# Nanobody variants against a bacterial luciferase-like domain-containing protein

A glutamine, whose amide can both donate and accept hydrogen bonds, stood out among the leucines and aspartates of one helix of the target, a bacterial luciferase-like domain-containing protein. That helix, a neighbouring strand and nearby loops made up the site examined here.

Target sequence: MRFGIFYEHQLPRPWHEDSERQLIQDALDQVELADQLGIDYVWEVEHHFLEEYSHSSAPEVFLAACSQRTKNIRLGHGIILTAPHYNHPARTAERVAMLDLVSNGRVEFGSGESGSIAEMGGYHIDPPLKRPMWREGLEVALRCMTETPFPGYEGTYVSMPPRNVVPKPVQKPHPPLWVACSRRETILLAAQAGIGALTFAFIDPEEARTWVRDYEQTLADSCVPIGKAVNPQVACVTPMMLHRDERTAIARGLEGGNFFGYSLSHY

Starting nanobody sequence: QLQLVESGGGLVQAGGSMRLSCAASGSIANYISGWHRQAPGKQRELVAAIFLDMIHYDDSVKGRFTISRDNTKNTVYLQMNSLKVEDTAVYYCARPSMLSGDKFYWGQGTQVTVSS

Predicted structure:
Amino acid sequence: MRFGIFYEHQLPRPWHEDSERQLIQDALDQVELADQLGIDYVWEVEHHFLEEYSHSSAPEVFLAACSQRTKNIRLGHGIILTAPHYNHPARTAERVAMLDLVSNGRVEFGSGESGSIAEMGGYHIDPPLKRPMWREGLEVALRCMTETPFPGYEGTYVSMPPRNVVPKPVQKPHPPLWVACSRRETILLAAQAGIGALTFAFIDPEEARTWVRDYEQTLADSCVPIGKAVNPQVACVTPMMLHRDERTAIARGLEGGNFFGYSLSHY
Amino acid sequence: QLQLVESGGGLVQAGGSMRLSCAASGSIANYISGWHRQAPGKQRELVAAIFLDMIHYDDSVKGRFTISRDNTKNTVYLQMNSLKVEDTAVYYCARPSMLSGDKFYWGQGTQVTVSS
């Protein structure tokens, strides 16, 4: 069984001049300790405009800092937003590849859509289109990482001429892929795409076993890989810390902190 | 607010043994727990850490010190054997907060003095 730590970079009010700096510096110290303990993953979100909920709008910068203070812990996007309005797919590819290079091949590439009106509205994303935008953005980013030169692309949401996109990641054909999953339906999406499922729902162990079985069945029956490699893994977020902390987070909105997750790759 | 209270420090002769305890006012079962030390004129340094069945020791104490915990008592222990004069320091219990925006929780520290 593998363990990960998860960062939202939540910052409850009131805020002081030094609050954001201290938040990030403490997180870096925690990640260094987690690496020394042999914790397998750090996962960093991408959020925008969510104030107390998250101060993590440039996760690749935080993960790059982590890479220089750690030796073994894997550096995960849990997740980066791949709809082109958030991040042009070539920029996504360049940042993920650079992080993979500076970390000597420790990147995990998780992607997602967002469920937040504040984020989608701020970036002019039409909510019904978020899933096809996520998928096209991811597909183009993966081609930018793997093709030399990238031959160009004309699609629904992305138009890009031929270019040689550099750098390329250490990990071939690309870093392991994951997608954020908050519902059972999105677990099936991950399996159909042949990528890891990062679940962010708090579920009991018996329900988690059911989701893993459904994932494995769907992967066997109907997988059409989105990338050039399959990542057949399910990670479950567990509030291993406390039911009390979960209740506190719910009562104060999204004051919940870092969560431990684990991989069920052996199920 | 989590409180951490260290006990068990004192004076001991080189080659001796000592056990430190850290009582937590709340659950530690699913948290990282650690011991740090600060010698006079030096920076605070990690000595040992524990999370579930994962354990880390600083190279200077490996084989001599043992970290353990009792989750039913919310207590973390540091068994220190074959003590050296260089082990003289204030020893701090720590627990990283898993809530965003919180710092490491620290105890007040307990003095360990190793005489030759």

All complexes were modelled, and every binding outcome was predicted from them rather than measured. Each variant was compared with the template, the best design up to that point. Residues were numbered sequentially along each chain, not by an antibody scheme, and all changes lay in the binder's three recognition loops, CDR1 to CDR3.

## The binder's recognition loops

The starting design had no reliable placement on the target, so its residues had no assignable contacts. The first variant carried glutamine in place of Ser97 in CDR3. What this did to predicted binding was weaken it. The complex remained uncertain and offered no explanation.

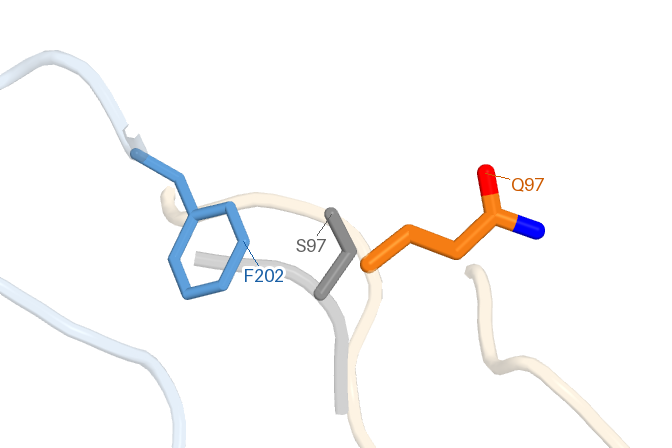
Glutamine (orange) in place of Ser97 (gray), with target Phe202 (blue) and the old binder laid onto the new pose. The close-ups each come from a single predicted structure, whose polar contacts are dashed; the text goes by what most predictions agree on, which may be fewer bonds.

Phenylalanine in place of Asn30 in CDR1 came with methionine in place of Ala49 in CDR2. The consequence was that predicted binding worsened. Both changes added hydrophobic bulk, but no dependable pose emerged to show its effect.

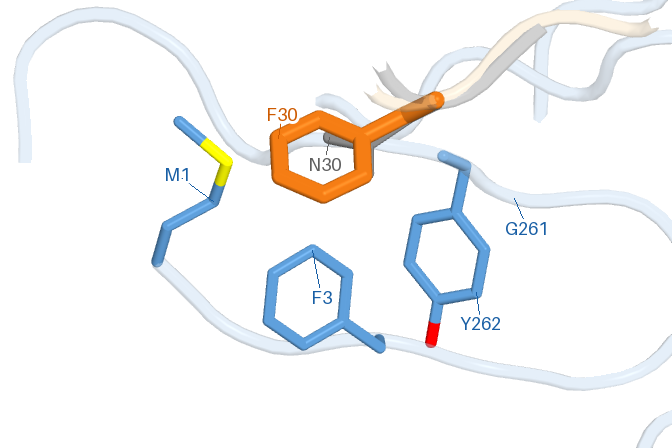
Phenylalanine in place of Asn30, with target Met1, Phe3, Gly261 and Tyr262, the old binder laid onto the new pose.

Another variant combined leucine in place of Ile55 in CDR2 with aspartates in place of Ser97 and Met98 in CDR3. The thing to know about this set was that it weakened the modelled interaction. Its contacts could not be assigned either.

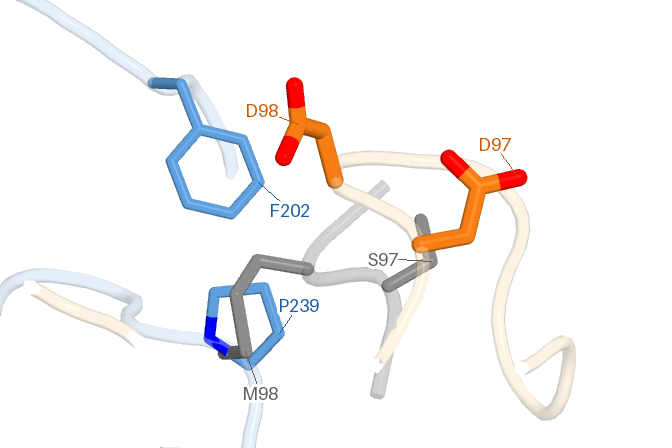
Aspartates in place of Ser97 and Met98, with target Phe202 and Pro239, the old binder laid onto the new pose.

Serine in place of Asn30 was paired with tyrosine in place of Met54 in CDR2. What the pair did was lower the expected affinity. The binder's placement stayed unresolved, as did the cause.

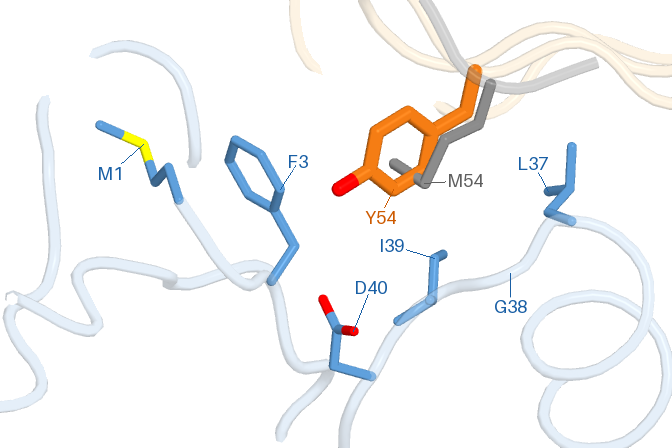
Tyrosine in place of Met54, with target Phe3 and Leu37 to Asp40.

Aspartate in place of Ser97 was then tested alone, still on the starting design. As a result, predicted binding improved greatly, and this variant became the template. The binder now took a defined pose, although Asp97 only grazed target Gln30. So small a contact did not explain the gain, and the aspartate may instead have shaped CDR3. Its earlier companions, Leu55 and Asp98, had apparently cancelled the benefit, singly or together.

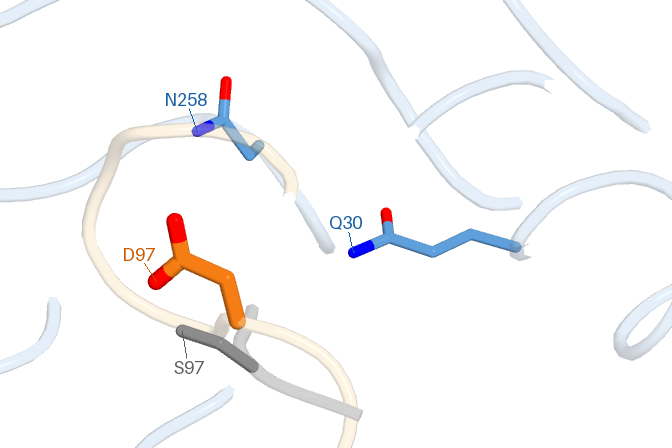
Aspartate in place of Ser97, with target Gln30 and Asn258.

## CDR3 and CDR2 along the target helix and strand

The next variant had threonine in place of Pro96, which rested against target Gln30, and glutamate in place of Leu99, which contacted target Met241 and Arg252 and shared a backbone hydrogen bond with target Gly257. Together they greatly weakened the modelled interaction. Thr96 kept its contact, but the binder shifted and Glu99 only brushed the target. Binder Met54 also lost target Leu37, and binder Gly101 lost its backbone bond to target Gln10. A charge at position 99 may have been poorly accommodated, though it was not tested alone.

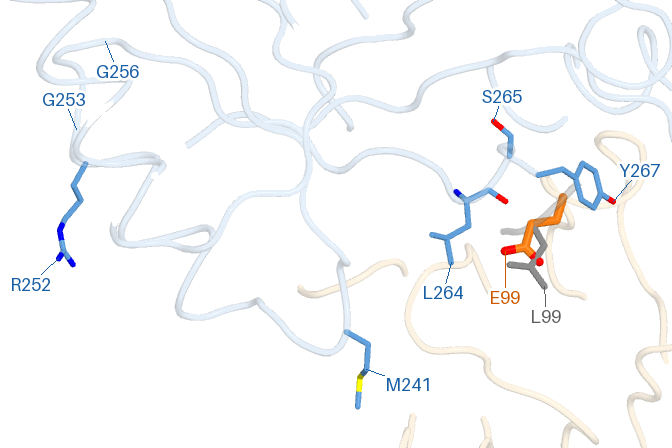
Glutamate in place of Leu99, with target Met241, Arg252, Leu264 and Tyr267.

Three changes followed: arginine in place of Met54, isoleucine in place of Pro96 and glycine in place of Ser100. Met54 had lain against target Phe3, Leu37 and Ile39, Pro96 had met target Gln30, and Ser100 had skimmed target Gln10, Pro12 and Asn258. What the three did to predicted binding was strengthen it, and all were carried forward.

Arg54 packed against target Phe3 and Leu37 and hydrogen-bonded to the backbone of target Gly38, a role suited to a long side chain with a polar tip. Ile96 stayed on target Gln30, while Gly100 made only light contacts. In the shifted pose, binder Ala49 reached target Leu33, and binder Met98 gained target Ile39 and a backbone bond to target Phe6. These gains plausibly outweighed the hydrogen bonds lost by binder Gly101 and Lys103.

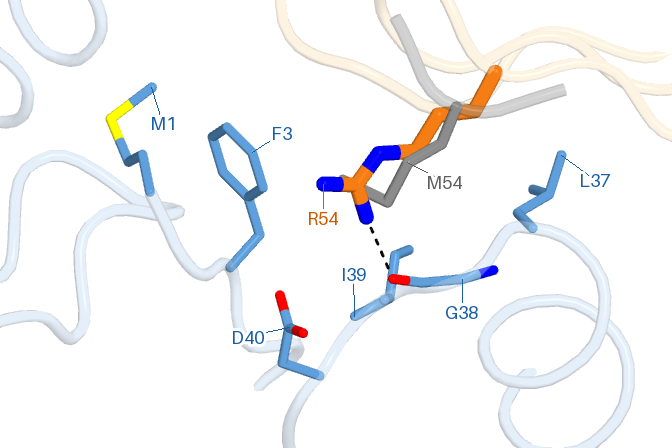
Arginine in place of Met54, with target Phe3 and Leu37 to Asp40.

Tryptophan in place of Ile50, which had scarcely reached target Leu37, was combined with tyrosine in place of Arg54, the partner of target Gly38. The consequence was much poorer predicted binding. No reliable pose remained, perhaps because two bulky rings did not fit where CDR2 met the end of the helix.

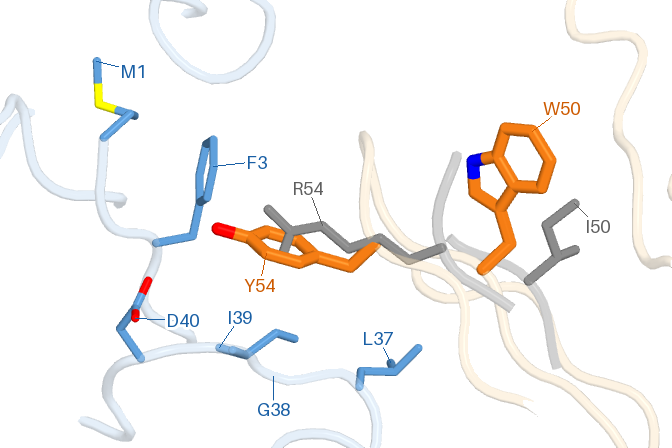
Tryptophan in place of Ile50 and tyrosine in place of Arg54, with target Phe3 and Leu37 to Asp40.

Leucine in place of Arg54 came with serine in place of Met98 and glutamine in place of Asp102. Met98 had packed against target Ile5 and Ile39, while Asp102 had contacted target Tyr7 and Leu23 and hydrogen-bonded to target His9 and Gln30. The main point about this set was that it sharply weakened the computed interaction. The binder moved, Leu54 retained only target Leu37, and Ser98 and Gln102 made glancing contacts. Losses in both loops probably contributed.

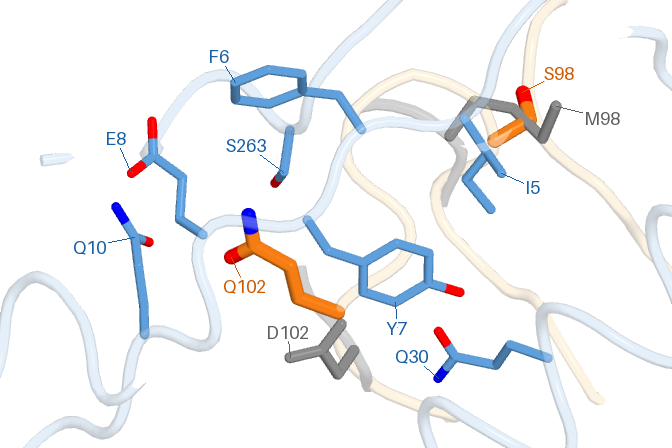
Serine in place of Met98 and glutamine in place of Asp102, with target Ile5 to Glu8 and Gln30.

Threonine in place of His56 was paired with arginine in place of Met98. His56, in CDR2, had hydrogen-bonded to target Gln36 and leaned on target Leu37. What the pair did to expected affinity was reduce it severely. Thr56 kept the packing without the hydrogen bond, and Arg98 found no stable partner in the altered pose. A charged group was probably ill suited to the target isoleucines that methionine had covered.

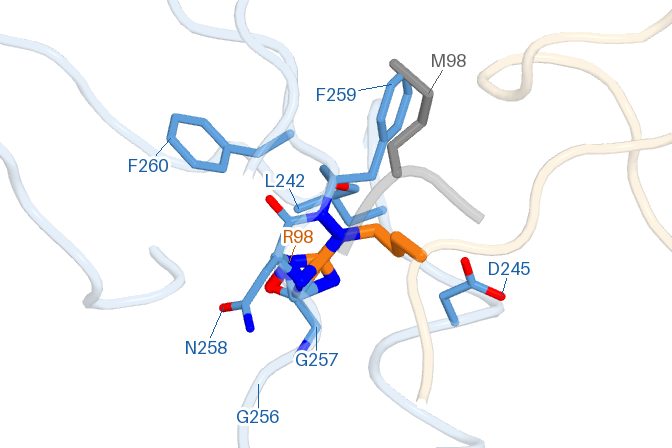
Arginine in place of Met98, with target Leu242, Asp245 and Gly256 to Phe260.

## The hydrophobic patch around target Ile5, Leu33 and Leu37

One variant put valine in place of Ile32 in CDR1 and glycine in place of Leu99. Ile32 had touched target Leu37 and Ile39, and Leu99 by now lay on target Phe6. With these changes predicted binding improved, and both entered the template. Val32 kept target Leu37, and the backbones of Gly99 and Asp97 bonded to target Gln30. Binder Met98 gave up target Phe6 and Ile39 and settled among target Ile5, Gln30, Leu33 and Ala34. The smaller side chains may have let CDR3 sit closer to the helix.

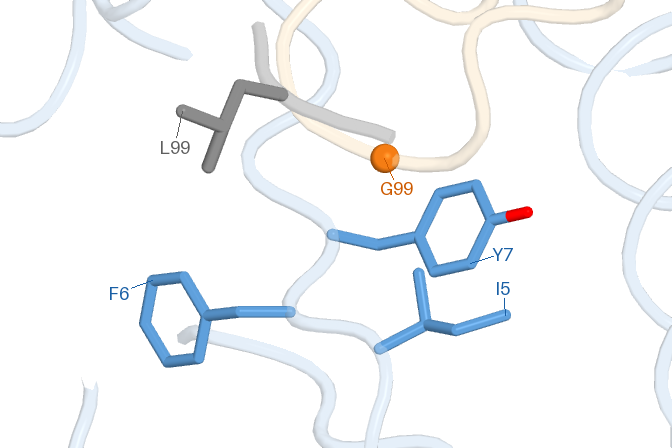
Glycine in place of Leu99, with target Ile5, Phe6 and Tyr7, the old binder laid onto the new pose.

Next came phenylalanine in place of Asn30, tyrosine in place of Ala49 and valine in place of Arg54. Asn30 had grazed target Met241 and Leu242, Ala49 had sat against target Leu33 and Leu37, and Arg54 had acquired a salt bridge to target Asp40. The thing to know about this combination was that it greatly weakened the modelled interaction. The binder could no longer be placed with confidence. Tyrosine may have crowded the helix, and valine lacked arginine's reach and charge.

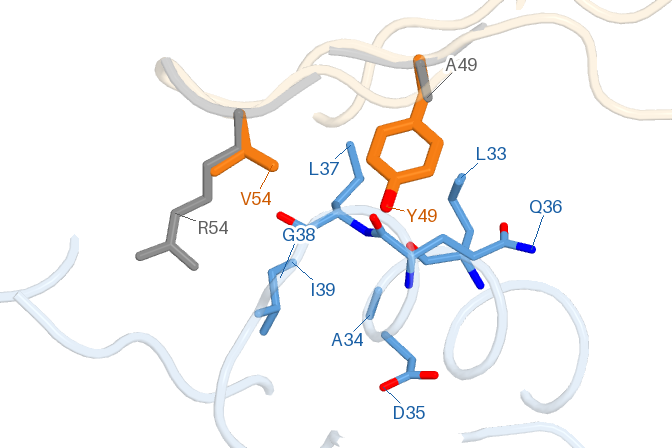
Tyrosine in place of Ala49 and valine in place of Arg54, with target Leu33 to Ile39, the variant laid onto the template's pose.

Lysine in place of Arg54 and leucine in place of Met98 conservatively altered the residues facing target Gly38 and Ala34, respectively. What they did to predicted binding was weaken it. Lys54 still packed but made neither the hydrogen bond nor the salt bridge, and Leu98 lost target Leu33 and Ala34. As the pose shifted, binder Ala49 also left the helix. Matching charge and hydrophobicity was apparently not enough without matching shape.

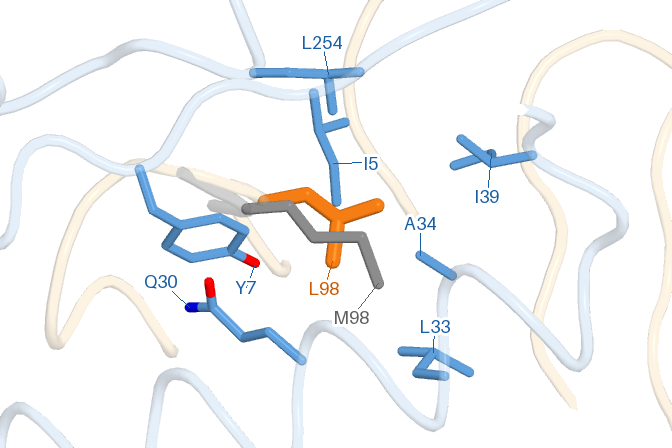
Leucine in place of Met98, with target Ile5, Gln30, Leu33 and Ala34.

Tyrosine in place of Arg54, made alone, isolated the residue that bonded to target Gly38 and Asp40. The consequence was a large fall in predicted affinity. Tyr54 lay against target Phe3, Leu37 and Gly38 but formed neither polar link. Further away, binder Ala49 lost target Leu33, and binder Gly100 lost backbone bonds to target Phe6 and His9. Arginine's polar tip therefore seemed to help hold the wider interface in position.

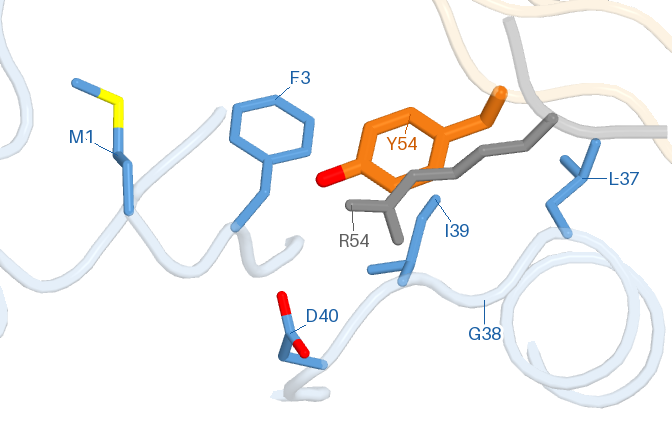
Tyrosine in place of Arg54, with target Phe3 and Leu37 to Asp40.

## CDR3 between target Gln30 and the strand

Leucine in place of Met98 was also combined with isoleucine in place of Phe104, whose ring had covered target Asp26, Asp29 and Gln30. This pairing weakened the computed interaction. Ile104 made no lasting contact, Leu98 again missed target Leu33 and Ala34, and binder Asp97 and Gly100 each lost a backbone bond. Branched leucine probably could not extend as methionine did, and isoleucine lacked the ring's broad face.

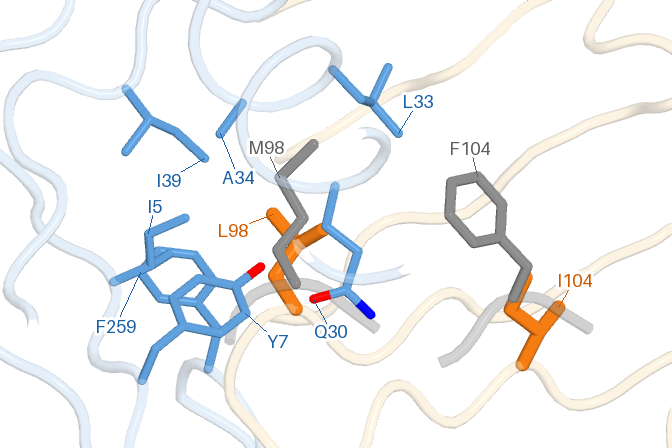
Leucine in place of Met98 and isoleucine in place of Phe104, with target Ile5, Gln30, Leu33 and Ala34.

Methionine in place of Ser33, a CDR1 residue with no stable target contact, came with glycine in place of Asp102, which had touched target Tyr7, Leu23 and Ala27 and bonded to target His9. What these did to predicted binding was strengthen it, and both were kept. Met33 likewise had no stable contact, while the Gly102 backbone bonded to target Gln30. Binder Gly100 traded a backbone bond with target Gln10 for one with target Glu8, and binder Arg54 lost its salt bridge. Removing a carboxylate from partly hydrophobic surroundings may have helped, although an internal effect of Met33 could not be excluded.

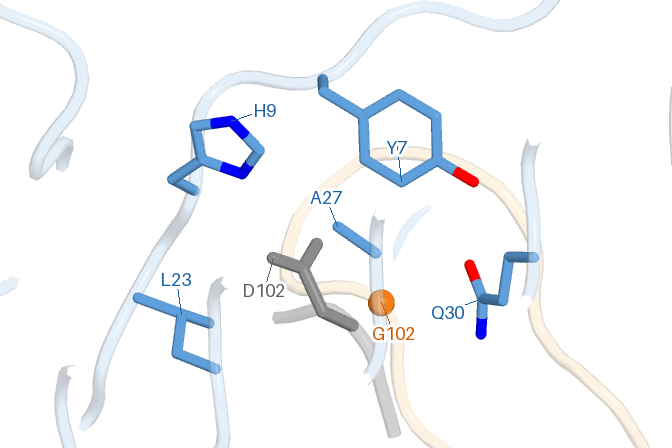
Glycine in place of Asp102, with target Tyr7, His9, Leu23, Ala27 and Gln30.

Lysine in place of Gly100 was paired with tryptophan in place of Gly102. Gly100 had bonded to the backbone of target Phe6, Glu8 and His9, and Gly102 to target Gln30. As a result, predicted binding worsened greatly. Lys100 formed a salt bridge with target Glu8 and a hydrogen bond with target Gln10, but the backbone pairing vanished. Trp102 lay on the patch that binder Met98 had covered, and binder Ala49, Phe51 and His56 lost contacts, though Arg54 regained its salt bridge. The added bulk probably displaced a closely fitted loop.

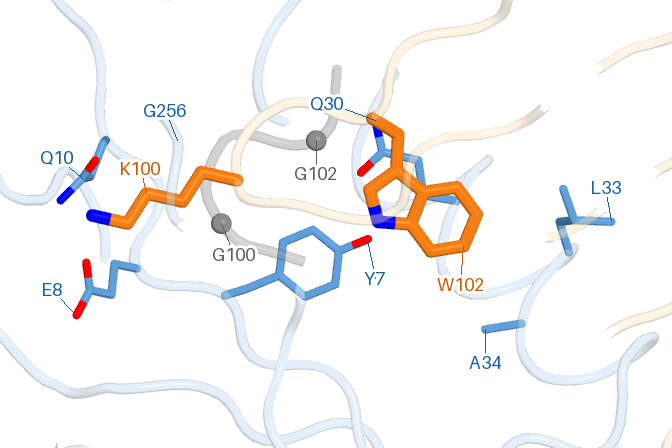
Lysine in place of Gly100 and tryptophan in place of Gly102, with target Glu8, Gln10, Gln30, Leu33 and Ala34.

## The interface as a whole

The best design overall was the template carrying Val32, Met33, Arg54, Ile96, Asp97, Gly99, Gly100 and Gly102. Its interface was modelled with confidence, and it was predicted to bind far better than the start.

Final nanobody sequence: QLQLVESGGGLVQAGGSMRLSCAASGSIANYVMGWHRQAPGKQRELVAAIFLDRIHYDDSVKGRFTISRDNTKNTVYLQMNSLKVEDTAVYYCARIDMGGGGKFYWGQGTQVTVSS

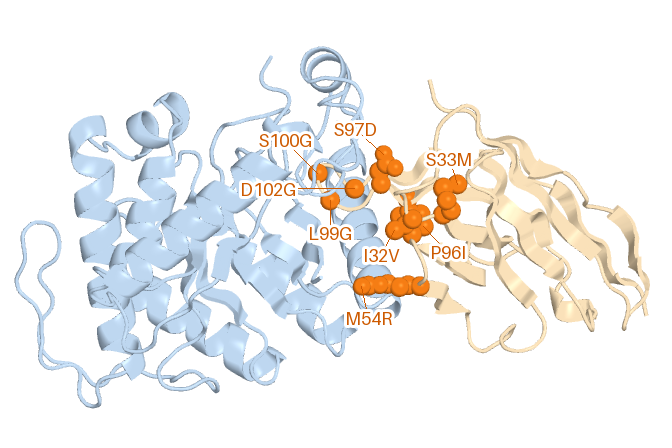
The final complex, with the target pale blue, the binder pale orange and side chains that differ from the start as orange spheres.

The predictions favored a CDR3 that bound largely through its backbone. Binder Asp97, Gly102 and Lys103 bonded in this way to target Gln30, while Gly99 and Gly100 bonded along target Phe6 to His9. Aspartate at 97 was the only change shown to help on its own. Hydrophobic side chains completed the fit, with binder Met98 between strand and helix, Ile96 and Phe104 against target Gln30, and the smaller Val32 and Ala49 on the helix leucines. Binder Phe51, Leu52 and Asn30 added packing, and His56 bonded to target Gln36. Arginine was preferred at binder position 54, probably for its bond to target Gly38, since the best design lacked the salt bridge.

The predictions disfavored tyrosine at binder position 54 most clearly. On the less direct evidence of combined changes, they also argued against other replacements for Arg54, the loss of Met98, His56 or Phe104, large rings at 30, 49, 50 or 102, and charged side chains at 99 or 100.